# Changing a minibinder against a DUF6950 domain-containing protein

The target is a DUF6950 domain-containing protein, or possibly one domain of it.

Target sequence: MTRFSFWRPALAAYFDSVKDREFAWGTHDCALFSAGGVEAMTGIDFAAGYRGRYSSLAGGLRLLRAEGFATHADLAAKHFAEIHPSQAQVGDIAAIRADDAGLYALGLVQGARILFLSVEGGIGSSDLLSAERAFRI

Starting minibinder: NPLTEAERRALEQGRNELYAELRRRGFPVRDGELSAETRARVRAHPELGPELRALEHVARRRRQ

Computed backbone of the complex, before any changes:
């Protein structure tokens, strides 16, 4: 699968459309924010089966693991080629360790930064070099 | 925020490329436009629909 030829304005419009959206597990969270960006660029929603089906982190992880995925990064790996984070480009997915238990937060690469949805709301950023995994979109 | 010049050009190019593909597949495109019937057929198409819907969504946001 490849990006639409107009993926750059599509991604820009996506960020604008979600910049003020309230954080909510199962409708607008770190994984669904990233999946929404991928859908804007490609037409593929790798999280389609999860939207609206959970209301907590634990609920989302239970659904993920019931389908045989240990982490959100493994779900992304089903759909997209894994690459080294140093090779990630704008619009790619990066995974940053979210805790010591091996959970990942997914974000969208924007140059040297990764954009992610903060639990406190709004779009935050982190250094791309802090990512452990990345996926070519 | 309004689209940059580069983004506006990418949208125009993407539209032109998609409409050229529609013509190649036999969908009627007259004066760079789709009739309501053709648009509905294309939007329902498994391969072409997602792209047309995305393109129109981005274009619609420019008109706020």
């Amino acid at each position: 699968m490849t990006r639409f030829s107009f993926w750059r304005p599509a991604l820009a419009a996506y960020f604008d459309s979600v910049k003020d959206r309230e954080f909510a597990w199962g409708t607008h969270d770190c994984a669904l924010f990233s999946a929404g960006g991928v859908e804007a660029m490609t037409g593929i929603d790798f999280a389609a089966g999860y939207r609206g089906r959970y209301s907590s982190l634990a609920g989302g992880l239970r659904l993920l693991r019931a389908e045989g995925f240990a982490t959100h990064a493994d779900l992304a790996a089903k759909h997209f080629a894994e690459i080294h984070p140093s090779q990630a480009q704008v619009g790619d997915i990066a995974a940053i360790r979210a805790d010591d238990a091996g959970l990942y937060a997914l974000g969208l690469v924007q140059g040297a930064r990764i954009l992610f949805l903060s639990v406190e709301g709004g779009i935050g950023s982190s250094d791309l070099l802090s990512a452990e995994r990345a996926f070519r979109i | 925020n309004p689209l940059t010049e580069a983004e506006r050009r990418a949208l125009e190019q993407g539209r032109n490329e998609l409409y050229a593909e529609l013509r190649r597949r036999g969908f009627p495109v007259r004066d760079g436009e789709l009739s309501a019937e053709t648009r509905a057929r294309v939007r329902a198409h498994p391969e072409l629909g997602p792209e047309l819907r995305a393109l129109e969504h981005v274009a619609r946001r420019r008109r706020q």

All structures and shifts in binding described here come from a model's predictions for each variant, not from measurements.

## Step 1: G14H and R61T

Q: In what direction, if any, would G14H with R61T move binding to the target?

A: Downward, by prediction. Binder G14, in helix 1, only grazes target S5 and F6, while binder R61, in helix 3, rests against target A13 and S17. The variant cannot be placed reliably on the target. Histidine may crowd a tight spot, or threonine may be too short to replace arginine, but the two effects cannot be separated. The starting sequence remains the working design.

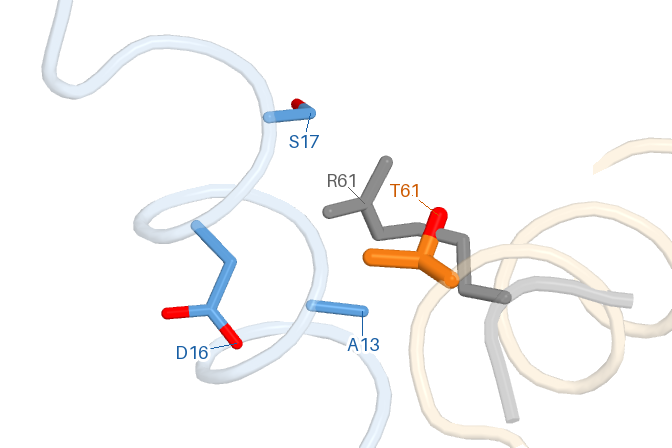
R61T beside target A13, D16 and S17, with the old side chain in gray, the new one in orange and target residues in blue. In every panel, a dashed line is a polar contact in that particular model; a bond that most other predictions lack is treated as absent in the text.

## Step 2: E7L

Q: Could you tell me whether E7L improves this binder's affinity for the target?

A: No, predicted affinity drops sharply. Binder E7, in helix 1, lies against target P9. Leucine might seem a natural partner for a proline ring, yet the model finds no dependable arrangement for the complex. The position may need glutamate's polar end as well as its carbon stem. E7 stays.

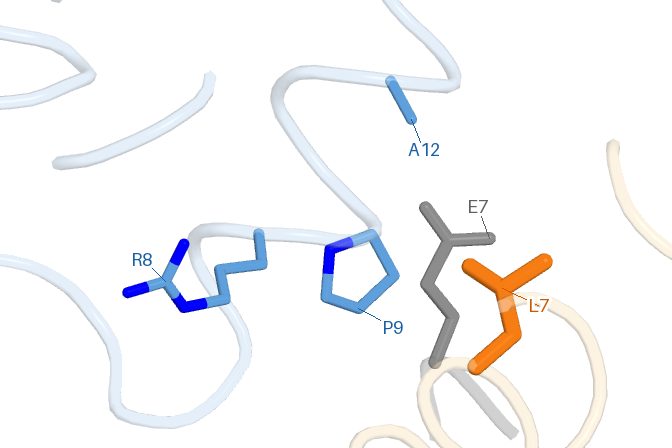
E7L, overlaid on the earlier pose, near target R8, P9 and A12.

## Step 3: P50V and E51L

Q: Quick question: do P50V and E51L make the binder bind better?

A: No, it is predicted to bind far worse. In helix 3, binder P50 skims target F4 and G43, and binder E51 leans on target F4 and F6. The variant's placement is uncertain. Removing proline could alter the local backbone, or branched leucine could fit the aromatic rings poorly. Neither change can be blamed alone, and neither is kept.

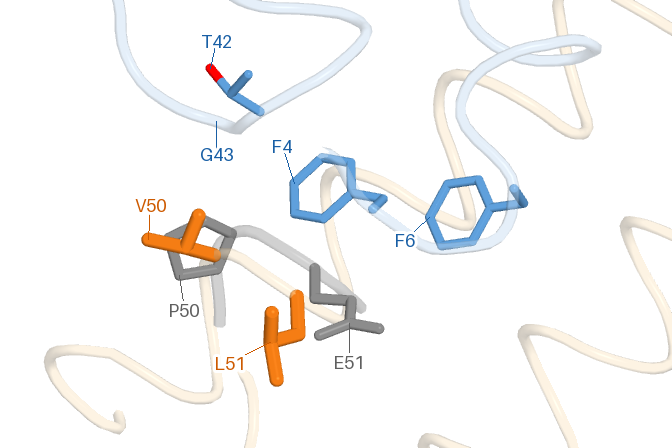
P50V and E51L, overlaid on the earlier pose, with target F4, F6, T42 and G43.

## Step 4: E7T

Q: What is the predicted effect of E7T on binding?

A: Negative. Binder E7 meets target P9, and with threonine there the model again settles on no clear binding mode. Threonine is polar but short, and its branching near the backbone suits helices poorly. Taken with E7L, this suggests that glutamate's length and charge both may matter. The change is dropped.

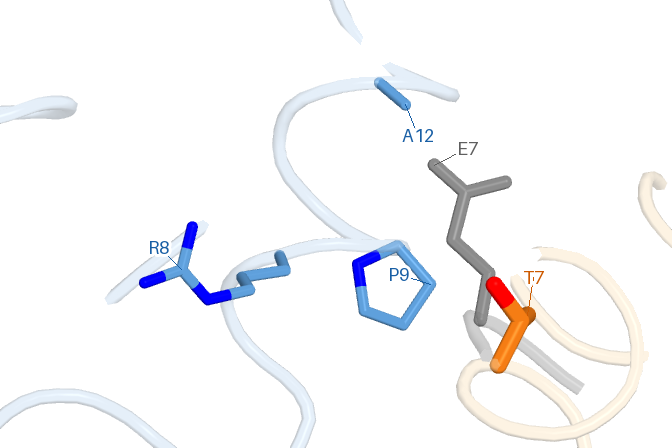
E7T alongside target R8, P9 and A12.

## Step 5: L11Y and E51W

Q: If you tried L11Y with E51W, what outcome for binding would you anticipate?

A: An improvement, according to the model. Binder L11, in helix 1, sits against target F6 and P9, whereas Y11 only brushes F6. Binder W51 keeps glutamate's partners, target F4 and F6, and its broad aromatic ring plausibly suits them better than a charged group does.

Elsewhere, binder A10 gains contact with target F6, binder P50 settles onto target G43, and binder H57 hydrogen-bonds to the backbone of target A13. Binder V58 loses target A13, and binder R61 loses target S17. The gain belongs to the pair of changes, and both enter the working design.

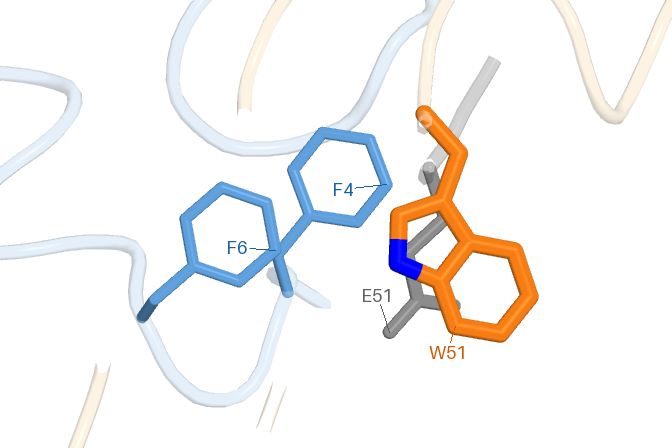
E51W next to target F4 and F6.

## Step 6: Q13F

Q: I'm curious: does Q13F leave the target bound more firmly than the working design does?

A: No, far less firmly in the prediction. Binder Q13, in helix 1, makes only glancing contact with target S5, and the phenylalanine variant has no trustworthy placement. A large nonpolar ring may be ill suited beside serine, though so slight a contact does not explain so large a loss. Q13 stays.

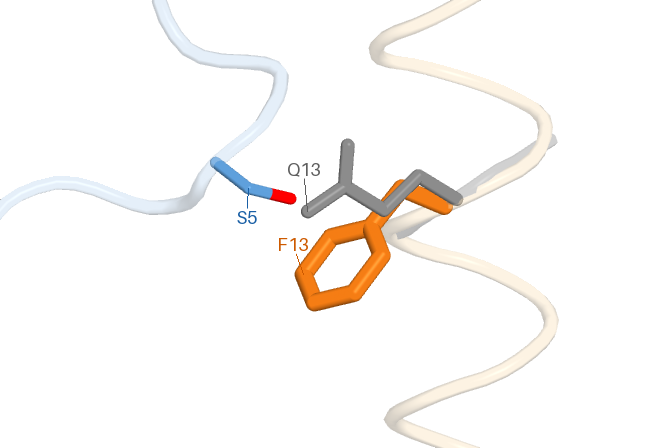
Q13F, overlaid on the earlier pose, near target S5.

## Step 7: A54R

Q: Which way, if at all, would A54R move binding?

A: Steeply downward, as modelled. Binder A54, in helix 3, tucks its methyl group against target F4 and F6. With arginine, the model cannot dock the binder convincingly. A long, charged side chain probably finds neither room nor a suitable partner among those rings. The working design keeps alanine.

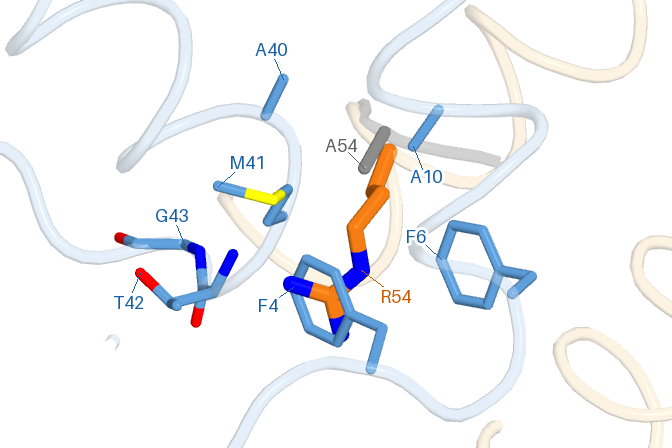
A54R, overlaid on the earlier pose, among target residues including F4, F6, A10 and A40.

## Step 8: Y11S

Q: Would you tell me whether Y11S improves affinity for the target?

A: No, computed affinity drops. Binder Y11 lightly touches target F6, and S11 makes similarly faint contact with target F6 and P9, so the contacts explain little. A larger side chain may help support the binder's helices or shield the edge of the interface. Y11 is retained, although this comparison does not show that it beats the original leucine.

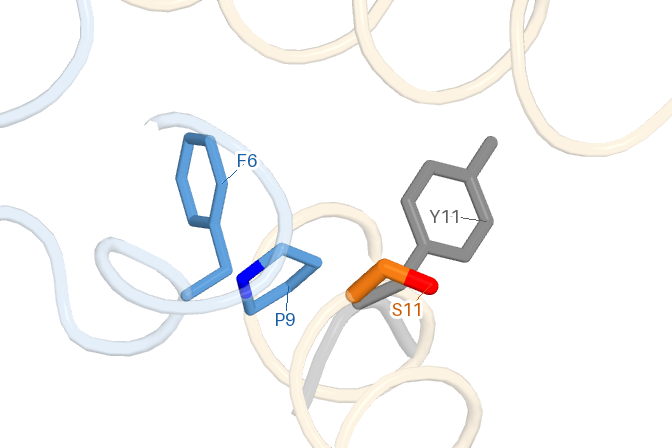
Y11S with target F6 and P9.

## Step 9: A54G

Q: Briefly, does A54G make the binder bind better?

A: No, it is expected to bind much worse. Glycine removes the methyl group that meets target F4 and F6, and it also tends to loosen helices. No reliable complex emerges. Since arginine fares badly too, the site seems to need a small side chain that still fills the space. A54 stays.

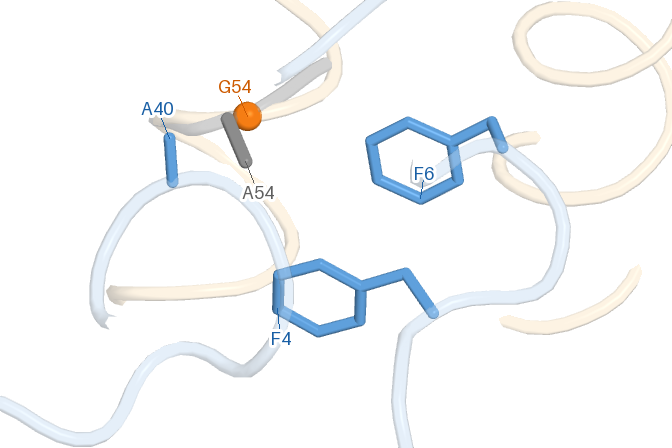
A54G, overlaid on the earlier pose, with target F4, F6 and A40.

## Step 10: H57R

Q: What is the predicted effect of H57R on binding?

A: Positive, and strongly so. Binder H57, in helix 3, lies against target A13 and hydrogen-bonds to its backbone. R57 gives up that bond but stretches across target A13 and S17. A helical turn away, binder R53 gains a salt bridge with target E39. The longer, more flexible side chain may let helix 3 seat better, which would also account for the new ion pair. H57R joins the working design.

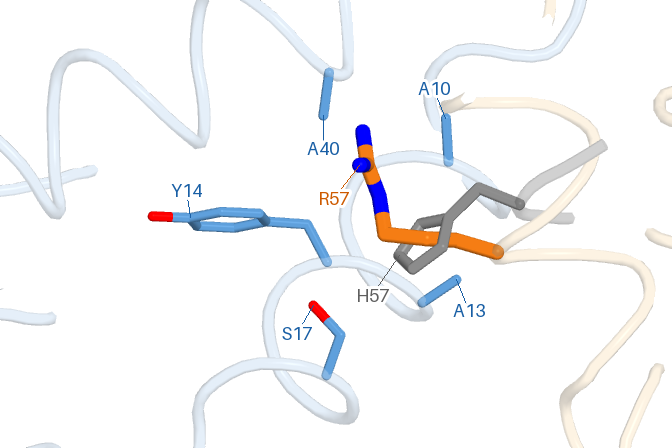
H57R among target A10, A13, Y14, S17 and A40.

## Step 11: L55D

Q: What outcome for binding would you anticipate from L55D?

A: A large predicted decline. Binder L55, in helix 3, presses against target F6, while D55 hardly reaches it. Binder V58 picks up contact with that ring, but not enough to compensate. Aspartate is short and charged, so it probably takes away nonpolar cover and puts a charge where it is poorly solvated. L55 stays.

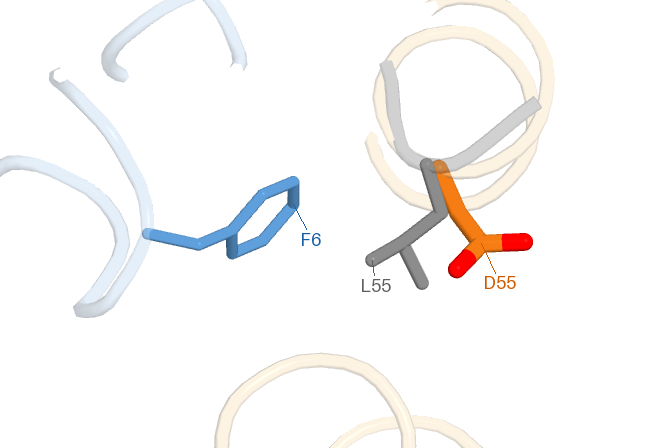
L55D beside target F6.

## Step 12: L55W

Q: I'd appreciate your insight: does L55W hold the target more firmly than the working design does?

A: No, much less firmly, the model predicts. Binder W55 contacts target F6 as leucine does, and binder V58 again gains contact with that ring, so the contacts alone do not explain the loss. Tryptophan's bulk may disturb the fit. Together with L55D, this suggests that size and shape matter as well as hydrophobicity. Leucine is kept.

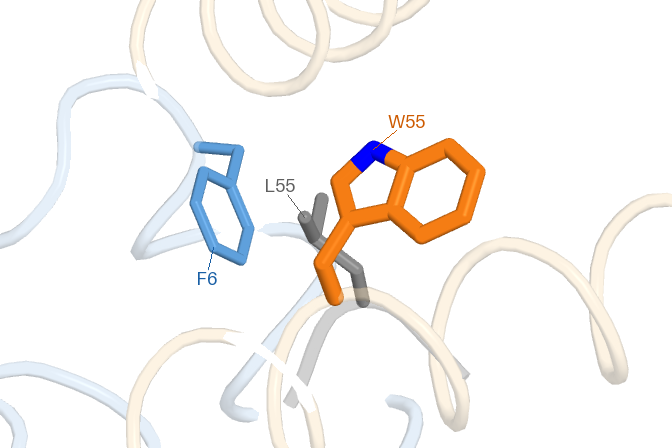
L55W beside target F6.

## Step 13: E17R

Q: In what direction, if any, would E17R shift binding?

A: Far downward, by prediction. Binder E17, in helix 1, forms a hydrogen bond with target S5. Arginine reverses the charge and replaces a hydrogen-bond acceptor with a donor, and the binder's position becomes uncertain. Loss of that polar anchor is a likely cause. E17 remains.

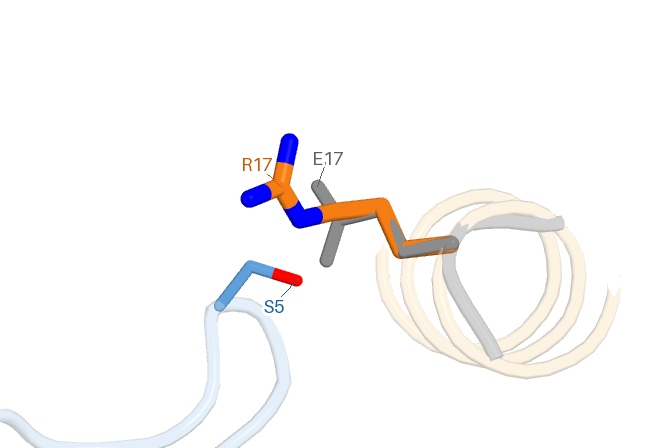
E17R, overlaid on the earlier pose, near target S5.

## Step 14: R61Y

Q: Could you say whether R61Y improves affinity for the target?

A: Yes, predicted affinity improves. In the working design, binder R61 lies along target A12, A13 and D16 and forms a salt bridge with that aspartate. Y61 covers the same residues without the bridge. Meanwhile, binder L3 gains contact with target P9, binder V58 regains target A13, and binder Q64 hydrogen-bonds to target D16. A flat ring may suit this alanine-rich surface well enough, with the added contacts, to outweigh the lost ion pair. R61Y is carried forward.

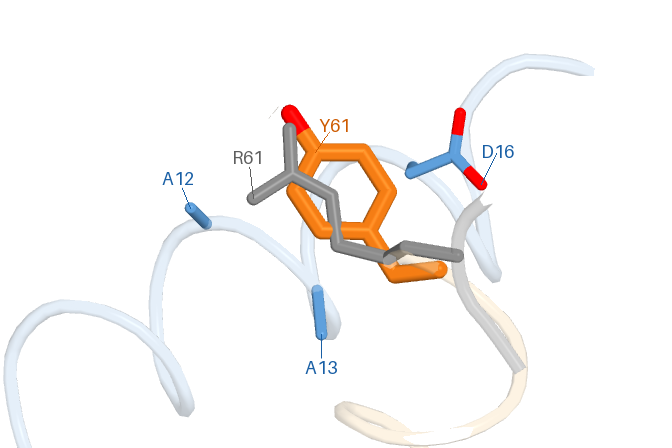
R61Y with target A12, A13 and D16.

## Step 15: R57M

Q: Quick question: does R57M make the binder bind better?

A: No, modelled binding stays about the same. Binder R57 spans target A13 and S17, whereas M57 lies against target A10, A13 and Y14. Binder V58 loses its contact with target A13. Because uncharged methionine does about as well, arginine's advantage over histidine probably comes more from length and flexibility than from charge. The working design keeps R57.

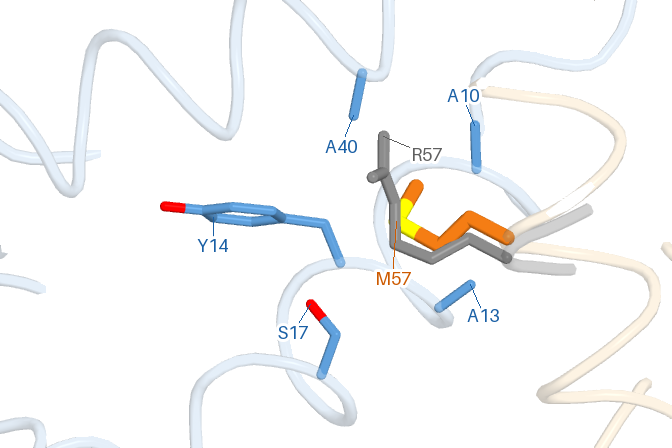
R57M among target A10, A13, Y14, S17 and A40.

## Step 16: Y61T

Q: What is the computed effect of Y61T on binding?

A: Negative. Binder Y61 covers target A12, A13 and D16, but T61 only skims the latter two. The contacts that arrived with tyrosine also disappear: binder L3 with target P9, binder V58 with target A13, and the hydrogen bond from binder Q64 to target D16. Threonine seems too short to hold this end of the helix against the target. Y61 stays.

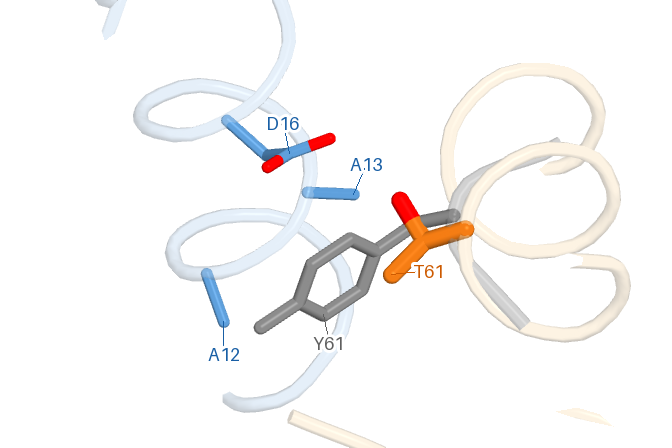
Y61T with target A12, A13 and D16.

## The resulting design

The best design carries L11Y, E51W, H57R and R61Y. It is predicted to bind far better than the starting minibinder, and its interface is modelled with confidence.

Final sequence: NPLTEAERRAYEQGRNELYAELRRRGFPVRDGELSAETRARVRAHPELGPWLRALERVARYRRQ

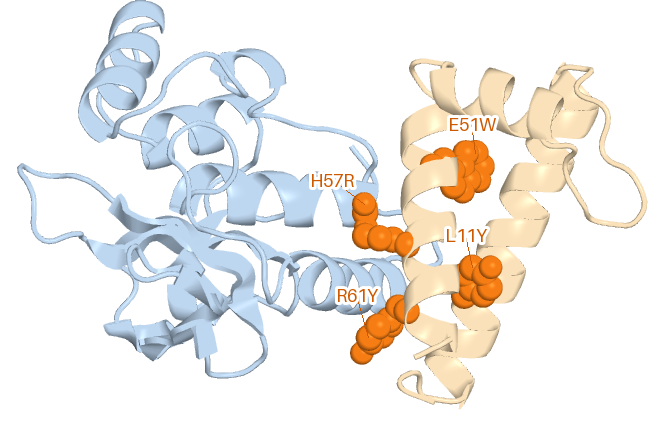
The whole final complex, with the target in pale blue, the binder in pale orange and the side chains that differ from the start as orange spheres.

## What this target wants from a binder

The predictions favor a closely fitted nonpolar surface over target F4 and F6, supplied mainly by binder W51, A54 and L55. Alanine at 54 is strongly preferred to glycine or arginine, and leucine at 55 to aspartate or tryptophan. The evidence for W51 comes only from its pairing with binder Y11, which itself does better than serine.

Along the target helix from P9 to S17, the predictions favor side chains with reach. Binder position 57 takes a long, flexible residue, either arginine or methionine, and position 61 does best with tyrosine across target A12, A13 and D16. Binder V58 adds nonpolar contact between them. Polar links flank this surface, from binder R53 to target E39 and from binder Q64 to target D16.

On binder helix 1, they favor keeping E7 against target P9, with binder E17 hydrogen-bonded to target S5 and binder Q13 nearby. The changes to avoid in the binder are leucine or threonine at 7, phenylalanine at 13, charge reversal at 17, a charge or a marked change of size at 54 or 55, and a short side chain at 11 or 61.